Designing a nanobody against a bacterial MpsC domain protein

The target is a bacterial protein containing the MpsC domain of the Na+-translocating membrane potential-generating system, and the sequence here may be a single domain of it.

Target sequence: MKNSIPRGEAEHQISQAIIRFEQEYMGRGPEEVRTVIFDDIIFVRLKGVLTPAEKQLANTEDNQKGRSLIKQVRQELLEKARPLLERIIIDITGCEIVSLHTDISIATGERVIIFTLVRALKFNA

Starting nanobody: QLQLVESGGGLVQAGGSMRLSCAASRNIFFSEMGWHRQAPGKQRELVAKIFLGRTDYADSVKGRFTISRDNTKNTVYLQMNSLKVEDTAVYYCAAYEPMYGLDYWGQGTQVTVSS

Backbone model:
Amino acid sequence: MKNSIPRGEAEHQISQAIIRFEQEYMGRGPEEVRTVIFDDIIFVRLKGVLTPAEKQLANTEDNQKGRSLIKQVRQELLEKARPLLERIIIDITGCEIVSLHTDISIATGERVIIFTLVRALKFNA
Amino acid sequence: QLQLVESGGGLVQAGGSMRLSCAASRNIFFSEMGWHRQAPGKQRELVAKIFLGRTDYADSVKGRFTISRDNTKNTVYLQMNSLKVEDTAVYYCAAYEPMYGLDYWGQGTQVTVSS
């Protein structure tokens, strides 16, 4: 079944779903999401993911503790969301997930999410 | 907490059509929505389900029933065509939330297909 959508369309659909996910569950929509698919990897970079409360906590005098707490909370929330994120990718690509990796930079408000797939995706031109 | 309310059931002649509605009390965009049915003396069975753009149907209803959703109204529909007496059952709306691993059920609506 290789009547898949073009790569750019799949990337766009993933970006839109991730924006909606951030709005619904993380308390704020990101300012920018970019998705790149190549082979068996889906790379998603989000900018502007911190809420106003998180930005305030990150800028206190003891900002090492504040930043560590934000990172910890964000990692736990994304781990709870793993089943949903995997279902989104499967719905759009038709491909099962092998692994999900993520990290957030509190200093820049950027998040990276990487999905690895059971096979390389093939796209129509 | 998610509440689900079914409507649209009733009496219909065999060969006829009927549309069930399920109104959700909040956003169902990331919920797996489904319809199940239970005939008297039988176990509840899946009829149809939908998650984002993907649908699945029980073999007994393929080609006759269509599940759809309107996210702006937080509502899921089941269009039932070419109804058979065997389709007589209480129809339940269900939601599964992958984020939380939680299931929710409506109270059910009776569909009766007469010959």

The site is mostly helical. It combines hydrophobic and aromatic target residues (F21, Y25, L84, I88, I92) with charged ones (R20, E24, K80, R87, D91). Numbering is sequential along each chain and follows no antibody scheme.

All structures and shifts in binding are computed predictions that no measurement has confirmed. Each trial changes the nanobody and is compared with the baseline, the best design up to that point.

Trial 1. What happens when F30M in CDR1, L52R in CDR2 and M99I in CDR3 are combined? Result: Computed binding goes down sharply. In the baseline, binder F30 lies against target R20, F21, Y25, L84 and I88, binder L52 against target I88 and D91, and binder M99 against target Y25, K80, A81 and L84. The variant cannot be placed reliably, perhaps because hydrophobic packing is disturbed in all three loops.

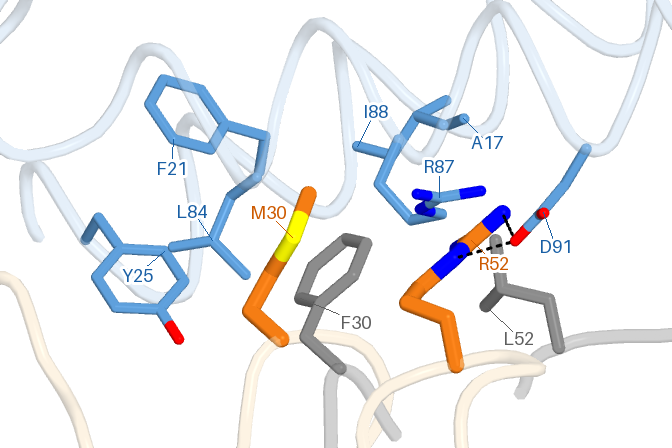
F30M and L52R near target F21, Y25, I88 and D91, with old side chains gray, new ones orange and target residues blue. The close-ups each come from a single predicted structure, whose polar contacts are dashed; the text goes by what most predictions agree on, which may be fewer bonds.

Trial 2. How does CDR2 respond to F51Y and R54H? Result: The design ranks far worse. Binder F51 normally rests on target L84 and R87, while binder R54 forms a salt bridge with target D91 and a hydrogen bond to the backbone of I90. Histidine, shorter and mostly neutral, would probably give up that bridge, but the variant's position is too uncertain to check.

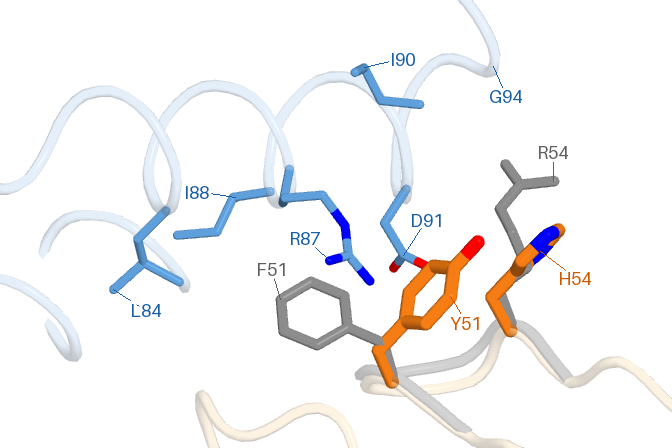
F51Y and R54H laid onto the baseline pose, beside target L84, R87, I90 and D91.

Trial 3. What does F30M do alone? Result: It is predicted to be very harmful. No dependable binding mode remains, so this change would be enough to account for trial 1. A flexible methionine probably cannot fill the space between target F21, Y25, L84 and I88 as the rigid ring does.

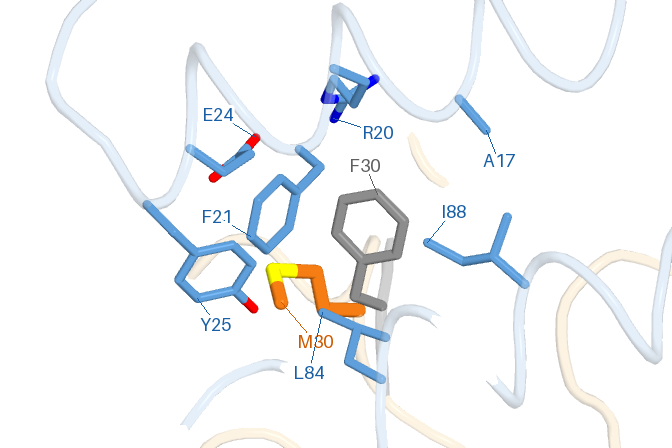
F30M laid onto the baseline pose, among target R20, F21, Y25, L84 and I88.

Trial 4. What follows from N27Q in CDR1 with P98F and Y100M in CDR3? Result: The nanobody is predicted to bind much more weakly. The original residues provide, respectively, a hydrogen bond to target E24, contact with L84 and contact with Y25. The new contacts cannot be read with confidence, and no one change can be singled out.

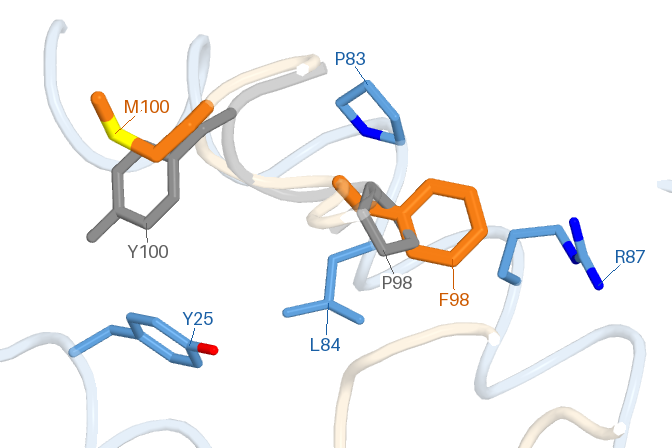
P98F and Y100M with target Y25, P83, L84 and R87.

Trial 5. How does the design fare with G53Y in CDR2 and Y100F in CDR3? Result: The modelled interface improves, and both changes enter the baseline. Glycine only grazes target D91, whereas tyrosine reaches target Q13 and I92 and makes a backbone hydrogen bond to D91. Binder F100 keeps its contact with target Y25 and adds K80. The added packing seems to outweigh the loss of binder R54's bond to target I90, though the share of each change is unknown.

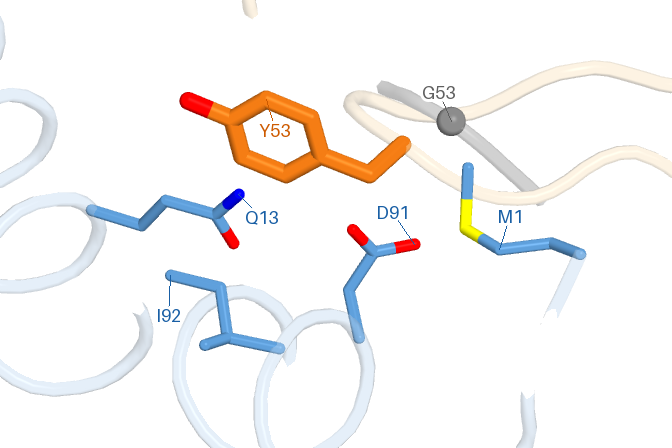
G53Y beside target M1, Q13, D91 and I92.

Trial 6. What is the effect of L52F, Y53K and M99L? Result: Computed binding falls steeply. The changes replace leucine against target I88, tyrosine against target Q13 and I92, and methionine between target Y25 and L84. Lysine might seem a natural partner for target D91, but no trustworthy pose emerges to show such a pairing.

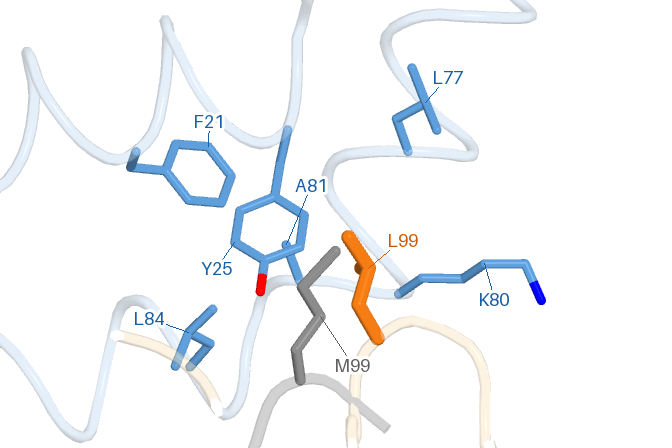
M99L among target F21, Y25, K80, A81 and L84.

Trial 7. Where do N27H, Y53R and M99D leave the design? Result: It ranks far worse. The bond to target E24 and the packing on target I92 are both put at risk, and aspartate brings a charge to the largely nonpolar patch around target Y25, A81 and L84. Burying that charge is a plausible cost, although the variant's placement is unresolved.

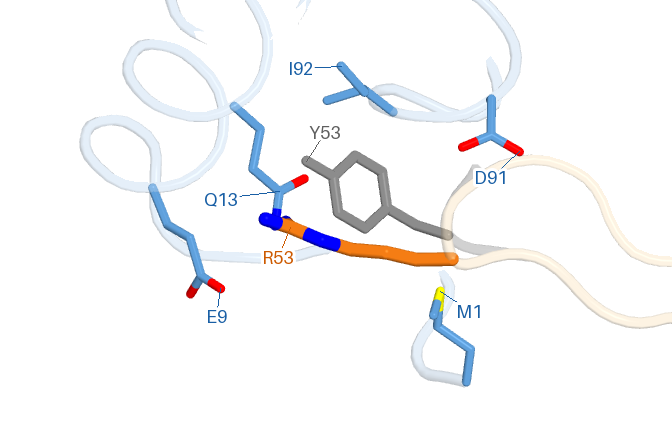
Y53R laid onto the baseline pose, near target E9, Q13, D91 and I92.

Trial 8. What does M99Q do by itself? Result: The modelled interface deteriorates badly. Glutamine still touches target Y25 and L84 and even hydrogen-bonds to Y25, but it loses methionine's contacts with target K80 and A81. A polar amide apparently cannot make up for nonpolar packing here, despite the similar length.

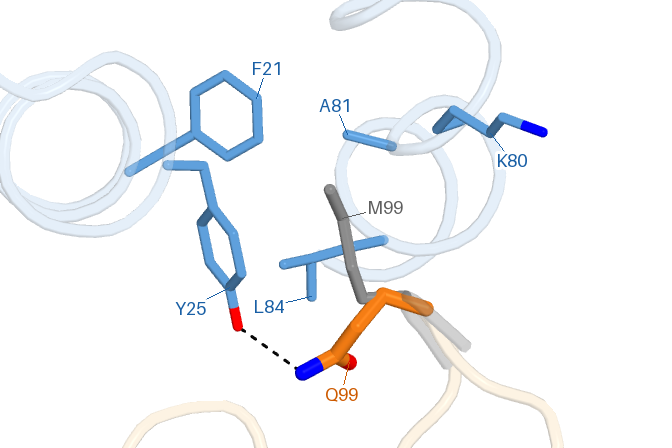
M99Q with target Y25, K80, A81 and L84.

Trial 9. What comes of S31M in CDR1 with L52I and Y53V in CDR2? Result: Computed binding goes up, and all three are carried forward. Binder I52 stays against target I88 and trades packing on D91 for a backbone hydrogen bond to it. Binder V53 gives up target Q13 but keeps its backbone bond and lies against target D91 and I92. Elsewhere, binder F51 gains target I88 and binder Y96 gains target R87. Beta-branched side chains restrict the backbone and may hold CDR2 in a suitable shape. Binder position 31 makes no lasting contact before or after.

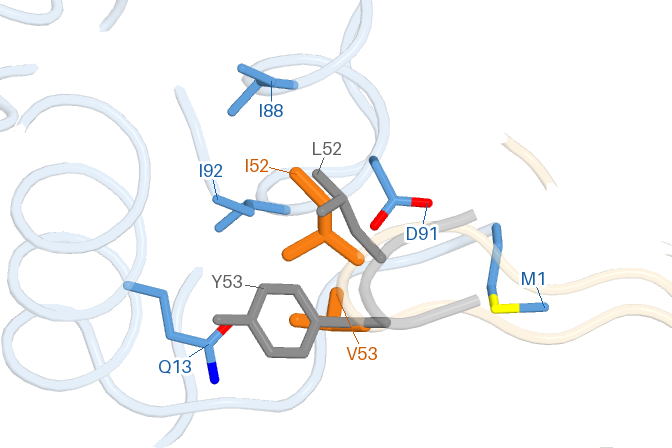
L52I and Y53V beside target Q13, I88, D91 and I92.

Trial 10. How do F30L and R54Y compare with the baseline? Result: The pair is predicted to be harmful. Leucine retains the ring's contacts except target E24, and the drop is milder than with F30M. Tyrosine keeps a backbone bond to target D91 but loses arginine's packing on target M1 and D91 and its bonds to the backbone of D91 and I92. Binder N27 also loses its bond to target E24, and new contacts, including a bond from binder E97 to target Y25, evidently do not compensate.

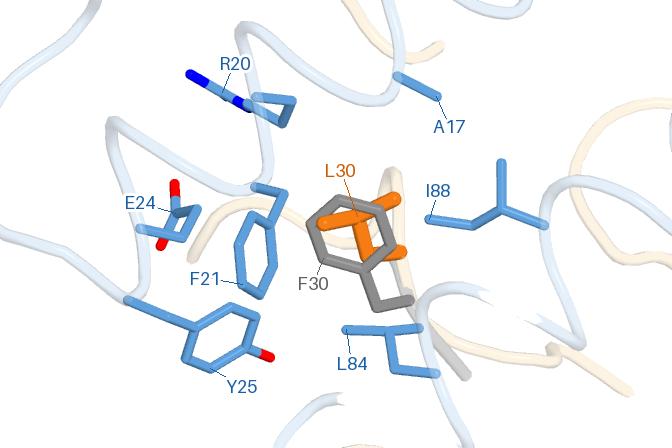
F30L among target R20, F21, E24, Y25, L84 and I88.

Trial 11. What happens with V53T and T55I in CDR2? Result: Much weaker binding is predicted. Threonine at 53 adds a hydrogen bond to target D91 but loses valine's packing on D91 and I92, and binder I52 loses its backbone bond. Position 55 has no steady contact with either side chain, so the hydroxyl at 53 is the likelier cause.

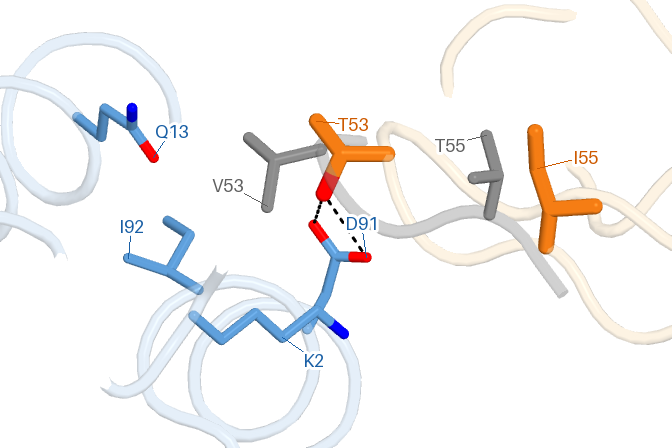
V53T and T55I with target K2, Q13, D91 and I92.

Trial 12. What do R54N in CDR2 and Y96L in CDR3 bring? Result: The design ranks far worse. Arginine engages target M1, D91 and I92, and tyrosine leans on target R87. The shorter replacements may fail to reach these partners, but there is no reliable complex to confirm it.

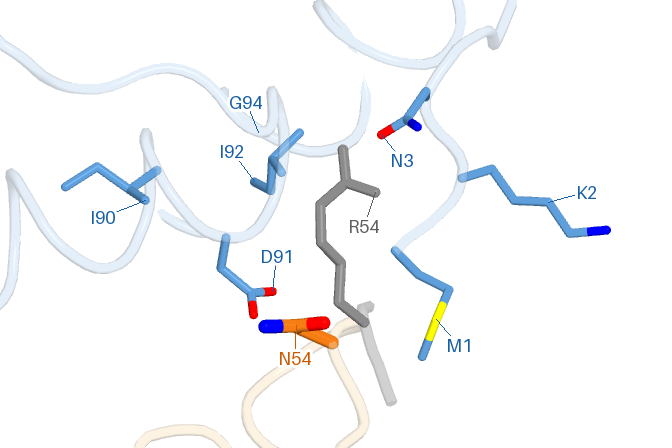
R54N near target M1, I90, D91 and I92.

Trial 13. What if V53G restores the starting residue? Result: Computed binding drops heavily. Glycine hardly reaches target D91, the packing on target I92 disappears, and binder positions 52 and 53 both lose their backbone bonds to D91. This supports the idea that valine steadies the loop as well as filling space.

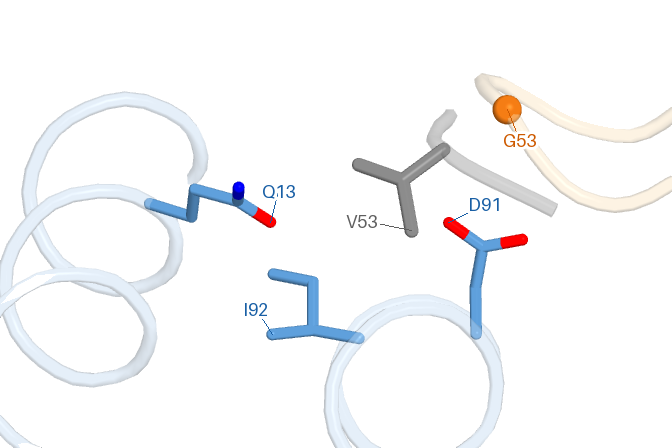
V53G beside target Q13, D91 and I92.

Trial 14. How does F51Q fare alone? Result: It is predicted to be strongly harmful. The baseline ring spreads across target R87, I88 and D91, and with glutamine the nanobody finds no convincing pose. Although two of those neighbours are charged, their carbon atoms and I88 seem to suit a broad nonpolar face.

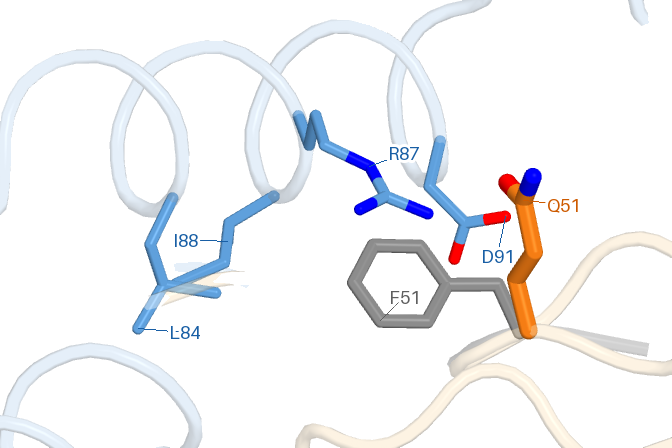
F51Q with target L84, R87, I88 and D91.

Trial 15. What is the outcome of F29Q in CDR1 with V53N? Result: The modelled interface deteriorates greatly. Binder F29 rests on target R20, which glutamine only brushes. Asparagine keeps the backbone bond to target D91 but loses valine's packing, while binder I52 loses its backbone bond and binder F51 exchanges target I88 and D91 for L84. Both polar replacements may contribute.

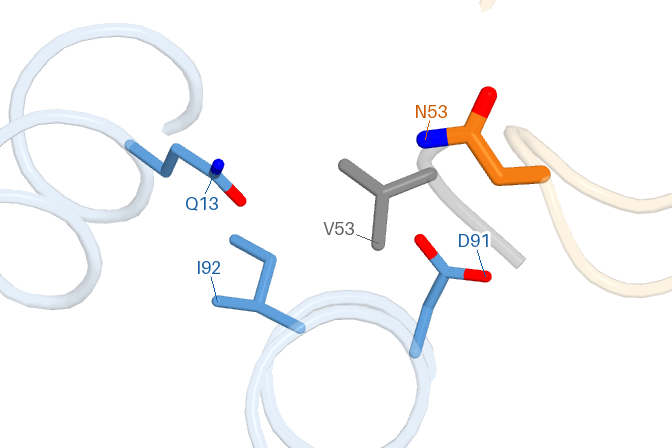
V53N near target Q13, D91 and I92.

Trial 16. What does P98I do in CDR3? Result: The nanobody is predicted to bind more tightly, and the change joins the baseline. Isoleucine touches target L84 and R87, just as proline does. Binder F100 regains a contact with target Y25 that had lapsed, while binder V53 and Y96 lose target I92 and R87, respectively. These contacts do not clearly explain the gain, though removing proline's constraint may let the loop settle better.

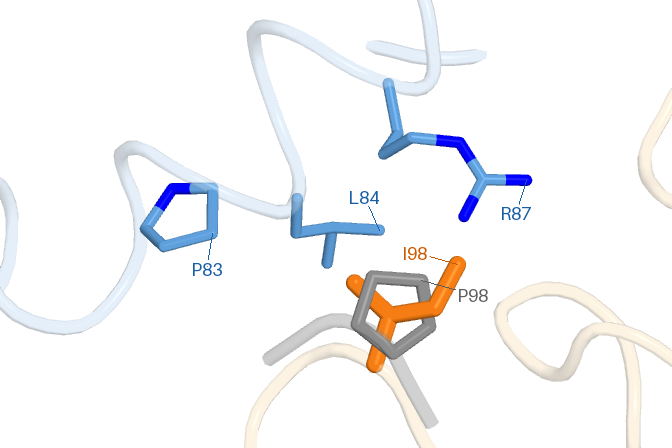
P98I beside target P83, L84 and R87.

Trial 17. What happens when I52F is paired with M99I? Result: The design ranks far worse, so the baseline stands. Binder F52 keeps target I88 and spreads onto A17, D91 and I92, but loses the backbone bond to D91. Binder I99 has the same neighbours as methionine, while binder F100 loses target Y25. Wider contact apparently does not ensure a better fit, and either change could be responsible.

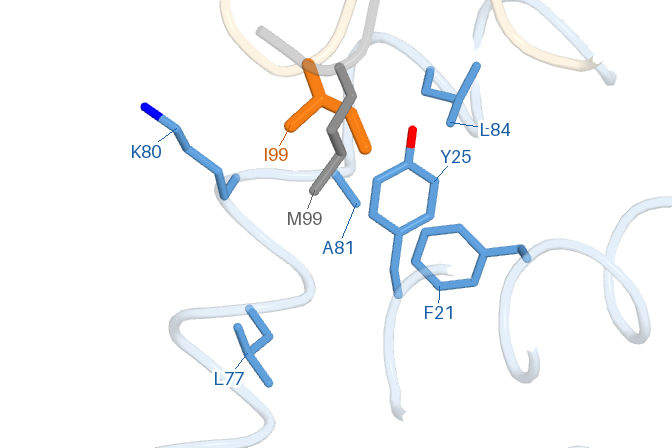
M99I among target F21, Y25, K80, A81 and L84.

The best design is that of trial 16. It carries S31M, L52I, G53V, P98I and Y100F, ranks far better than the start, and has a confidently predicted interface.

Final nanobody: QLQLVESGGGLVQAGGSMRLSCAASRNIFFMEMGWHRQAPGKQRELVAKIFIVRTDYADSVKGRFTISRDNTKNTVYLQMNSLKVEDTAVYYCAAYEIMFGLDYWGQGTQVTVSS

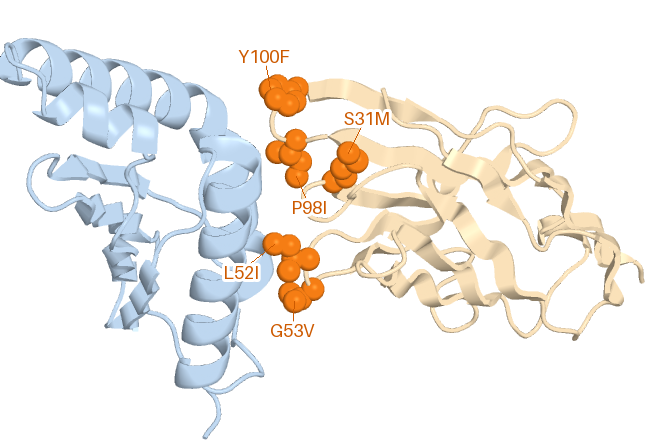
The final complex, with the target pale blue, the nanobody pale orange and the side chains that differ from the start as orange spheres.

The predictions favor a binder with a nonpolar core and polar contacts around it. Phenylalanine is favored at binder position 30, against target F21, Y25, L84 and I88, and at 51, across target R87, I88 and D91. In CDR3, the preference is for methionine at 99, against target Y25, K80, A81 and L84, and for isoleucine over proline at 98. Binder F100 adds contact with target Y25, although that change is never tested alone.

In CDR2, the predictions favor I52, V53 and R54, whose backbones all hydrogen-bond to target D91, with branched nonpolar side chains followed by a long basic one. The best model also keeps binder N27 bonded to target E24, binder F29 on target R20 and binder E32 in a salt bridge with target R87, though their separate contributions are untested.

The clearest changes to avoid are methionine at binder position 30, glutamine at 51 or 99, and glycine at 53. Small polar residues at 53 and replacements for R54 also fare poorly, but only combined changes test them. On this target, a new hydrogen bond is not predicted to repay lost nonpolar packing.